Scientist: The surface this nanobody covers on DinB, a damage-inducible protein from Alicyclobacillus, combines a glycine-rich loop, neighbouring loops and histidine-bearing helices.

The target sequence is: MERSTYDWVRQSRSVLLDFCAELKPEDLTRQLGGFGWSSVRNTLIHMAECYSAWLGSFLLDRTKNPFMTNDELGLIDLDGVRRQFEVVDDLVNDFFNEFGSGMTQPITRTIPWRESEVLTASPRQLFMHSITHEFHHKGQVVSMMRQMGYVPPDTDLLRTN

The starting nanobody is: EVKLVESGGGLVQPGGSLRLSCAASGSIFSELVVGWYRQTPGKQRDLVADINVYLRIFYGDSVKGRFTISRDNTKNTVYLQMNSLKPEDTAVYYCYGKTDWDDEYWGQGTQVTVSS

A model of the two together, with the target as the first chain:
């Protein structure tokens, strides 16, 4: 798993976030049923928090609580979303620096934000989990935008490089 | 695997109240978006309400102000308090759960009938 694969993820994300600047401010936070995370803003932060949880907390051991509170999330605007993904970019850089030579070596530990759950996974599995999770929820964000009457951009990884 | 079992349906007069419960088996309940759909014969299921892992709630427009959803993660249970019931609320009510990856779980349904 090469560092350059994350550049493709970032380029797709950048297209999506640039389009979010074109949404009406009330549509960024509009609650929509059936999506689990309710709004575009909440889903975007959830996408970032998956990296914070698995890379920042589980692998790099920087916190036991990688998630925003509801009050903190309620204060987040688009600039806040961009800043959260900048923190994620720094975490991904640190992940490659720390685990680049041990990508396939399994790690067994208690999940820091879950009281008794033990997980065995390699750094490569957790990085792939975080990427595929982001793209899963990117699909939901695009669907939310369509429900609100927008024509979202093409975020296909093969078309955003 | 998650199994969802509804209870609390029945016959009630217009203006009355019912409380639906849905008990979940399995260890992942606290990780689910949970909620309720309802279906009348010949129509698709409509979202009534859901509540996510951070207790954020969505209500369908036709039930806002009359229905209240809640969850108790220690009992693996989601509740729907239905007040000011109308004949239009007559339906089969399905408990619903969804993982962060859109794996869906459905209960068997419970009939709610609002008539004099």
């Amino acid at each position: 798993m090469e560092r350059s694969t994350y550049d493709w993820v970032r380029q797709s994300r950048s297209v999506l976030l640039d389009f979010c600047a074109e949404l009406k401010p009330e549509d960024l936070t509009r609650q929509l049923g059936g999506f689990g995370w309710s709004s575009v803003r909440n889903t975007l932060i959830h996408m970032a928090e998956c990296y914070s949880a698995w890379l920042g907390s589980f692998l790099l051991d920087r916190t036991k609580n990688p998630f925003m509170t509801n009050d903190e999330l309620g204060l987040i605007d688009l600039d806040g979303v961009r800043r959260q993904f900048e923190v994620v970019d720094d975490l991904v850089n640190d992940f490659f620096n720390e685990f680049g030579s041990g990508m396939t070596q399994p790690i067994t530990r208690t999940i820091p934000w879950r009281e008794s759950e033990v997980l065995t996974a390699s750094p490569r599995q957790l990085f792939m989990h975080s990427i595929t999770h982001e793209f899963h929820h990117k699909g939901q964000v695009v669907s939310m935008m369509r429900q609100m009457g927008y024509v979202p951009p093409d975020t296909d990884l093969l078309r955003t490089n | 695997e998650v199994k969802l079992v509804e209870s609390g349906g029945g016959l009630v007069q217009p203006g009355g109240s019912l409380r639906l419960s849905c008990a979940a088996s399995g260890s992942i309940f606290s990780e689910l978006v949970v909620g309720w759909y309802r279906q009348t014969p010949g129509k698709q299921r409509d979202l009534v309400a859901d509540i996510n892992v951070y207790l954020r709630i969505f209500y369908g427009d036709s039930v806002k102000g009359r229905f209240t959803i809640s969850r108790d993660n220690t009992k693996n249970t989601v509740y729907l308090q239905m007040n000011s019931l109308k004949p239009e609320d007559t339906a089969v009510y399905y408990c619903y759960g969804k993982t962060d990856w859109d794996d869906e779980y459905w209960g068997q349904g419970t009939q709610v009938t609002v008539s004099s």

Numbering runs sequentially along each chain, not by an antibody scheme. How do the two meet?

Colleague: The binder's CDR3 lies against the histidines, CDR2 covers the region around target Trp37 and Asn70, and CDR1 reaches target Arg114. These structures and all effects on binding are computed predictions, presumably sensible guesses but not measurements. Each mutant is compared with the incumbent, the best design so far.

Scientist: In CDR2, binder Arg56 hydrogen-bonds to target Asn70 and rests against it and Leu73. How would you characterise Arg56→Ser?

Colleague: Predicted binding is about unchanged, so the incumbent stays. Serine only grazes target Gln31 and Ser38, suggesting that arginine's contacts bring little net benefit.

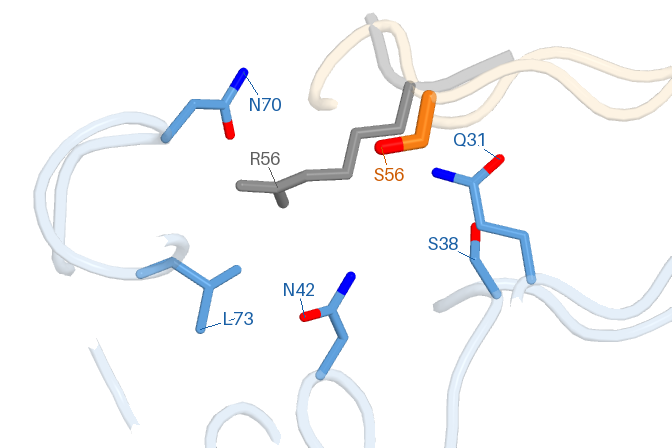
Arg56→Ser, with the old side chain gray, the new one orange, and target Gln31, Ser38, Asn70 and Leu73 blue. Each close-up shows one of several predicted models, with close polar atoms joined by dashes; some don't hold up in repeat predictions, and the text doesn't count them.

Scientist: In CDR3, binder Asp102 lies against target His136 and hydrogen-bonds to it and Gln140. Would Asp102→Gln hurt binding?

Colleague: Yes, it's predicted to hurt. Glutamine still touches His136 but loses both bonds, and binder Arg56 leaves target Leu73. A longer, neutral side chain seems a poor substitute.

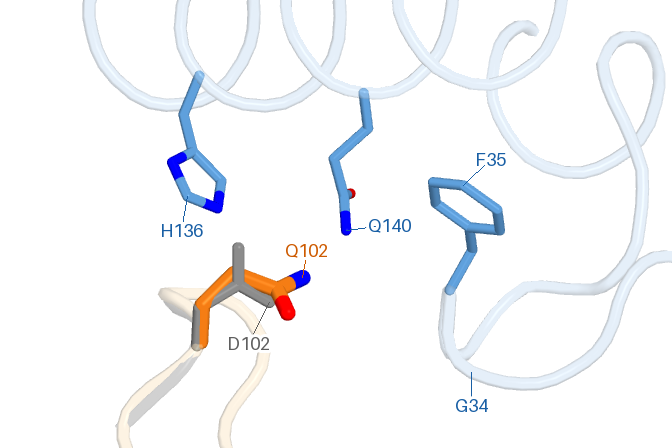
Asp102→Gln beside target His136 and Gln140.

Scientist: Should Asp102→Tyr, replacing that same partner of target His136 and Gln140, count as a gain in binding?

Colleague: No, a large loss is predicted. The mutant cannot be placed reliably, so its contacts are unknown, but the ring may be too bulky.

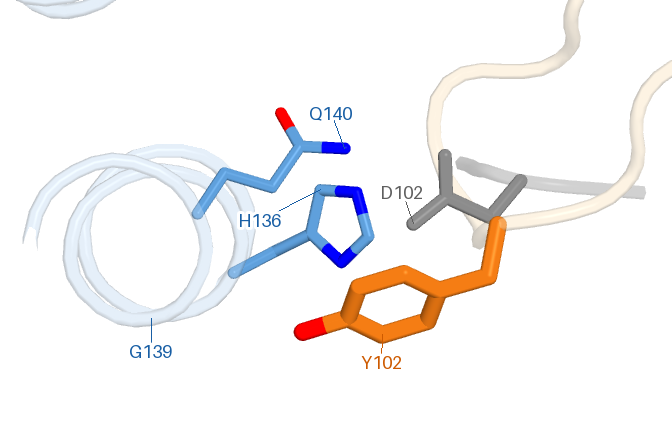
Asp102→Tyr with target His136, Gly139 and Gln140.

Scientist: Asp102→Leu puts a hydrocarbon where the carboxylate meets those two residues. Suppose I say it impairs recognition. True?

Colleague: True, recognition is expected to suffer badly, and no dependable arrangement emerges. Leucine branches like aspartate but its side chain cannot hydrogen-bond, so shape alone is probably insufficient.

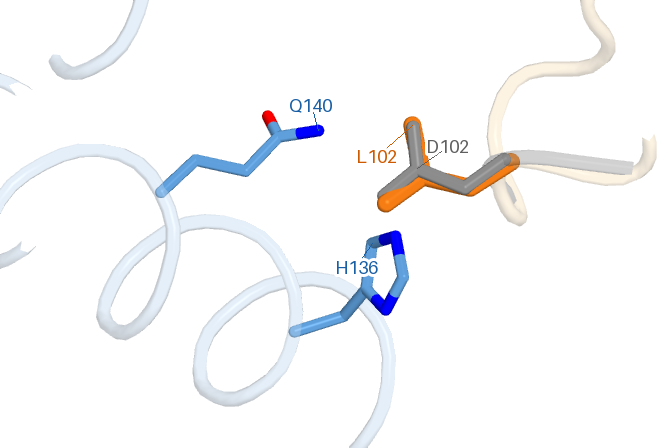
Asp102→Leu near target His136 and Gln140.

Scientist: Binder Asp100, also in CDR3, hydrogen-bonds to target Trp37, His46, His133 and His137, and through its backbone to His136 and His137. Would Asp100→Met leave binding unaffected?

Colleague: No, predicted binding drops steeply. The binder's placement becomes uncertain, presumably because greasy methionine cannot sustain that polar network.

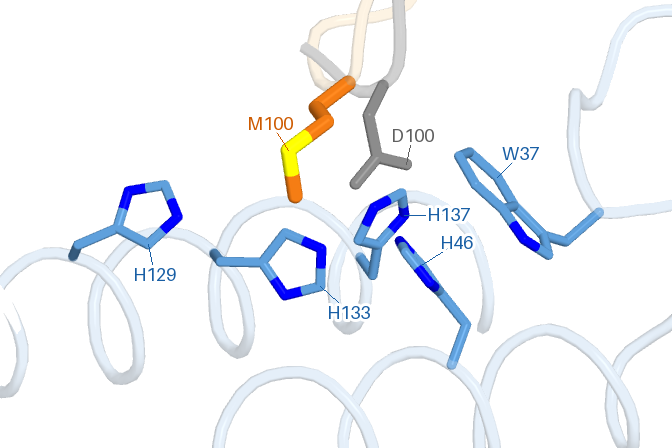
Asp100→Met among target Trp37, His46, His133 and His137.

Scientist: Asp102→Glu keeps the charge facing target His136 and Gln140. What does it do to the strength of the complex?

Colleague: It weakens the modelled complex. Glutamate bonds to Gln140 and touches His136, but no longer bonds to the histidine. Hydrogen bonds from binder Arg56 to target Asn70 and from binder Asp100's backbone to target His137 also go. Length apparently matters even with the charge preserved.

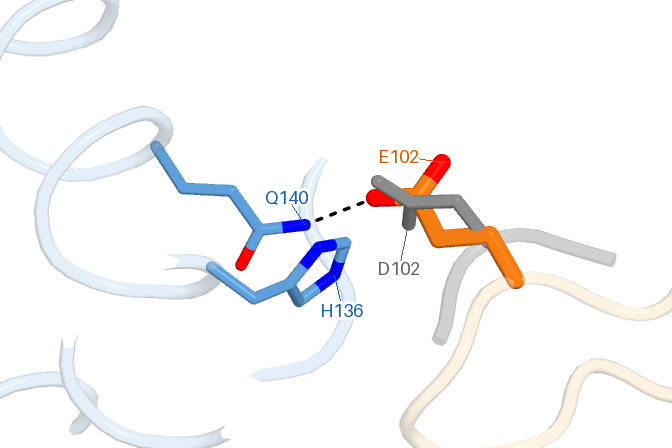
Asp102→Glu alongside target His136 and Gln140.

Scientist: How would you describe Asp100→Thr, where aspartate bonds to target Trp37 and the histidines?

Colleague: Predicted binding is severely impaired, with no trustworthy geometry. Threonine is small and polar, but one hydroxyl probably cannot replace a charged pair of oxygens.

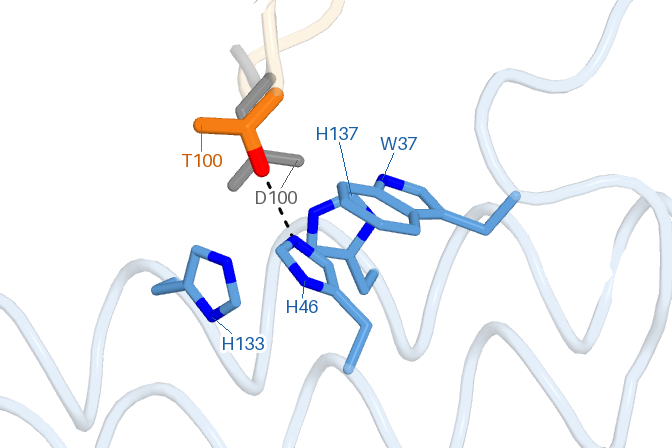
Asp100→Thr with target Trp37, His46, His133 and His137.

Scientist: In CDR2, binder Tyr54 leans on target Trp37, and its backbone bonds to target Asn70. Would Tyr54→Arg hurt how the binder sticks?

Colleague: No, it's actually predicted to help, and this mutant becomes the incumbent. Arginine keeps both contacts and adds a salt bridge to target Glu49, a hydrogen bond to the backbone of target Met68, and packing against target Phe67. Its long stem plausibly replaces the ring while its charged tip reaches new partners.

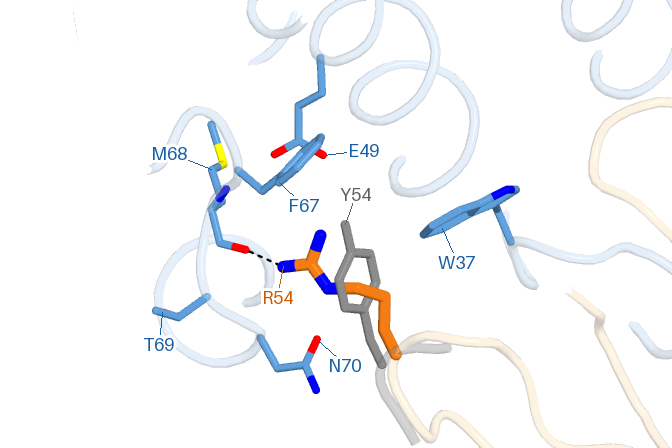
Tyr54→Arg amid target Trp37, Glu49, Phe67, Met68 and Asn70.

Scientist: Binder Asp100 still bonds to the target's histidine cluster in this incumbent. Is Asp100→His a gain-of-binding mutant?

Colleague: No, it loses heavily in the prediction, and its contacts cannot be assigned. Histidine can hydrogen-bond, but is likely too large and lacks the negative charge.

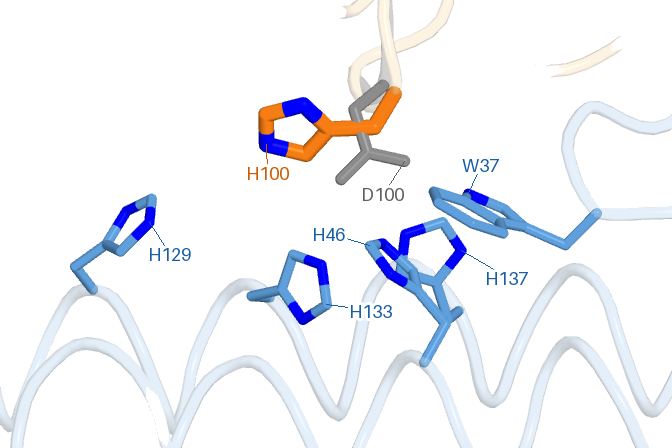
Asp100→His near target Trp37, His46, His133 and His137.

Scientist: Asp100→Tyr, offering those histidines a phenol instead of a carboxylate, would impair recognition. True?

Colleague: True, computed recognition is far poorer, with no convincing binding position. The ring may not fit the space aspartate occupies.

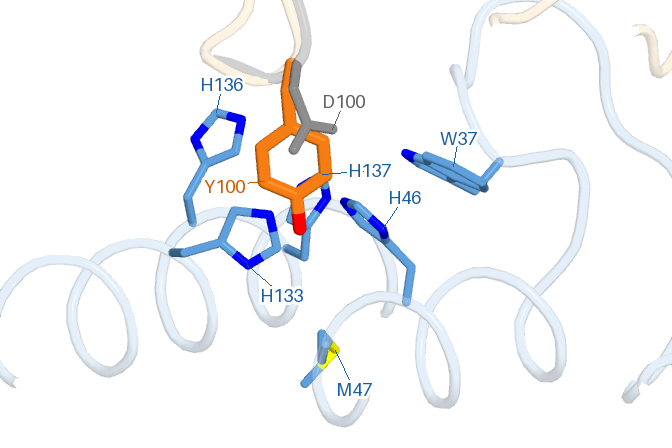
Asp100→Tyr laid onto the earlier design's pose, with target Trp37, His46, His133 and His137.

Scientist: Is it true that Asp100→Trp, at the same histidine contact, leaves binding unaffected?

Colleague: No, binding is expected to fall sharply. Again the geometry is unresolved, though so large a side chain probably adds crowding to the loss of hydrogen bonds.

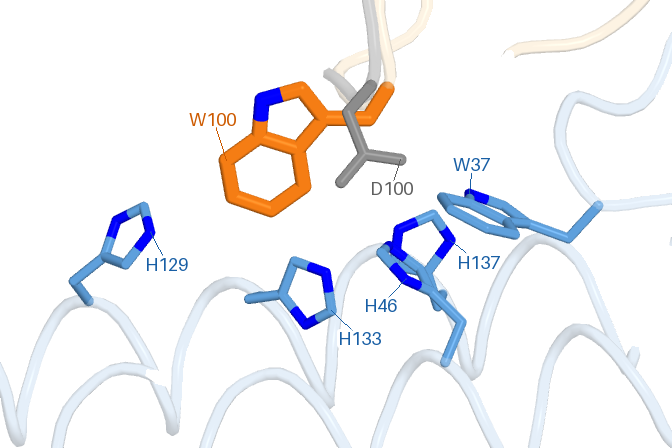
Asp100→Trp beside target Trp37, His46, His129, His133 and His137.

Scientist: With binder Arg54 in place, what does Asp102→Leu do to the complex, given aspartate's bonds to target His136 and Gln140?

Colleague: It greatly weakens predicted binding. This time leucine can be placed against His136, but it makes neither bond, supporting the idea that packing alone is not enough here.

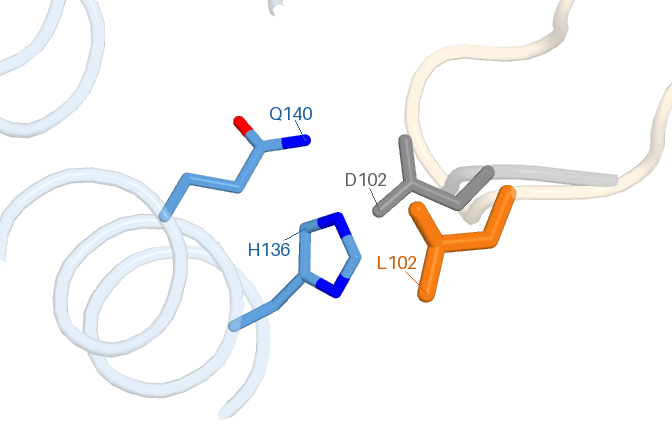
Asp102→Leu with target His136 and Gln140.

Scientist: Binder Val53, in CDR2, sits against target Trp37. How would you characterise Val53→Pro?

Colleague: Predicted binding improves, so Pro53 joins Arg54 in the incumbent. Proline keeps the Trp37 contact and binder Asn52 gains one, although binder Arg54 loses its links to target Glu49 and Met68. The contacts don't readily explain the gain; proline's restricted backbone may steady the loop.

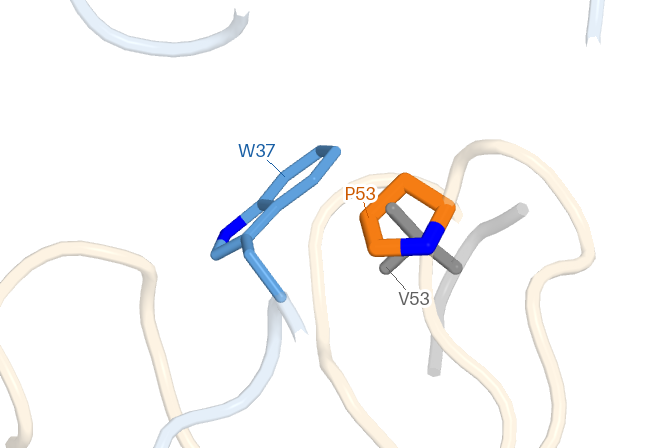
Val53→Pro next to target Trp37.

Scientist: Binder Arg56 now bonds to both the side chain and backbone of target Asn70, and touches Leu73. Would Arg56→Phe hurt?

Colleague: No, it's expected to help, and Phe56 is carried forward. The ring nestles against target Asn42 and Leu73. Binder Arg54 regains target Glu49 and Met68 and adds a bond to Asn70, while leaving Phe67. Packing also lapses between binder Glu31 and target Arg114, and between binder Asn52 and target Trp37. Since serine matched arginine earlier, the charge looks dispensable, and the gain may come from hydrophobic packing or a better-seated Arg54.

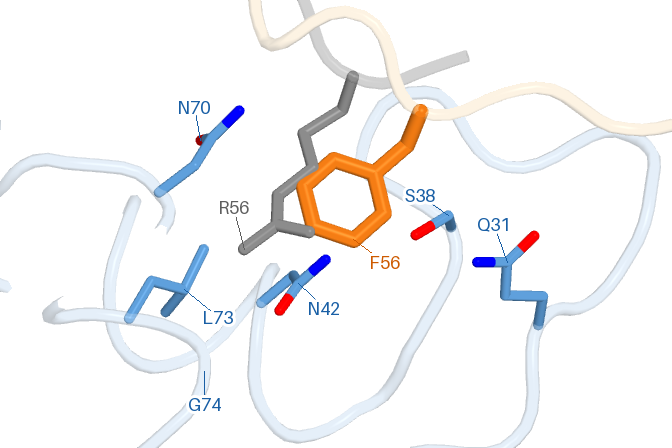
Arg56→Phe among target Ser38, Asn42, Asn70 and Leu73.

Scientist: In CDR1, binder Val33 touches target Gly36. Should Val33→Ile be considered a gain?

Colleague: No, it's predicted to be neutral, and valine stays. Isoleucine touches the same glycine, so its extra carbon seems to add little. Binder Phe56 picks up target Ser38 and Asn70, and binder Asp100 settles against target Trp37, without evident benefit.

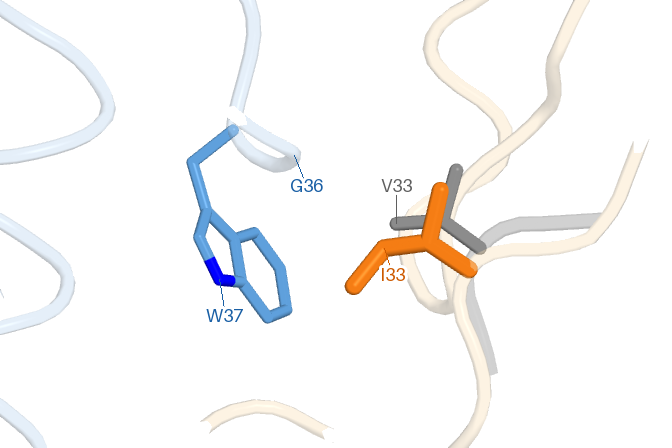
Val33→Ile by target Gly36 and Trp37.

Scientist: Binder Asp100 retains its bonds to target Trp37 and the histidines. With the remodelled CDR2, Asp100→Tyr would impair recognition. True?

Colleague: True, the predicted impairment is large. Tyrosine now has a defined position, touching target His129 and His133 and bonding to His129, with its backbone still bonded to His136. But aspartate's side-chain network is gone, and binder Trp101 loses target His129. The new contacts apparently cannot compensate.

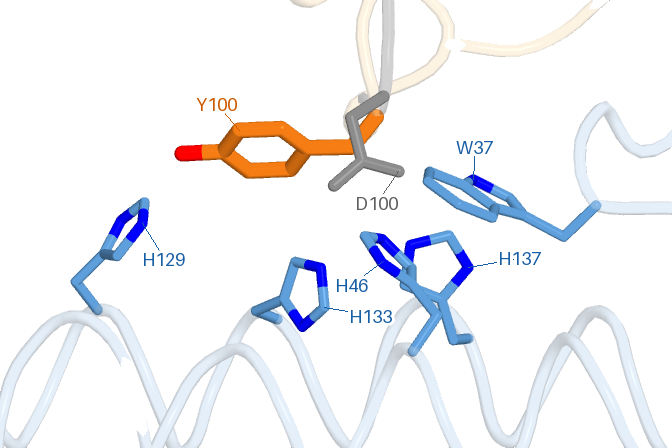
Asp100→Tyr amid target Trp37, His46, His129, His133 and His137.

Scientist: Which design comes out best overall?

Colleague: Val53→Pro/Tyr54→Arg/Arg56→Phe, which has a confidently modelled interface and is predicted to bind far better than the start.

Its sequence is: EVKLVESGGGLVQPGGSLRLSCAASGSIFSELVVGWYRQTPGKQRDLVADINPRLFIFYGDSVKGRFTISRDNTKNTVYLQMNSLKPEDTAVYYCYGKTDWDDEYWGQGTQVTVSS

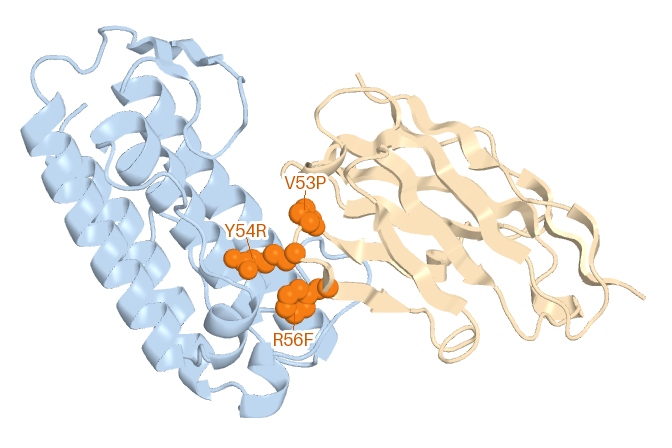
The final complex, with the target pale blue, the binder pale orange, and the Val53→Pro/Tyr54→Arg/Arg56→Phe side chains as orange spheres.

Scientist: So what does this target want from a binder?

Colleague: The predictions favor two short acids in CDR3: Asp100 for target Trp37, His46, His133 and His137, and Asp102 for target His136 and Gln140. Between them, binder Trp101 covers the histidine-rich helix, while binder Leu47, Asn52, Phe58 and Lys98 meet the glycine-rich loop, though no mutant tests these five.

In CDR2, they favor a rigid proline at 53 against target Trp37, a long, positive arginine at 54 reaching toward target Glu49, and a hydrophobic ring at 56 beside target Leu73. Binder position 33 accepts valine or isoleucine.

Above all, the predictions argue against replacing either aspartate. At 102, longer polar side chains cost binding, and hydrophobic or aromatic ones cost much more. At 100, every replacement tried, small or bulky, is predicted to be far worse.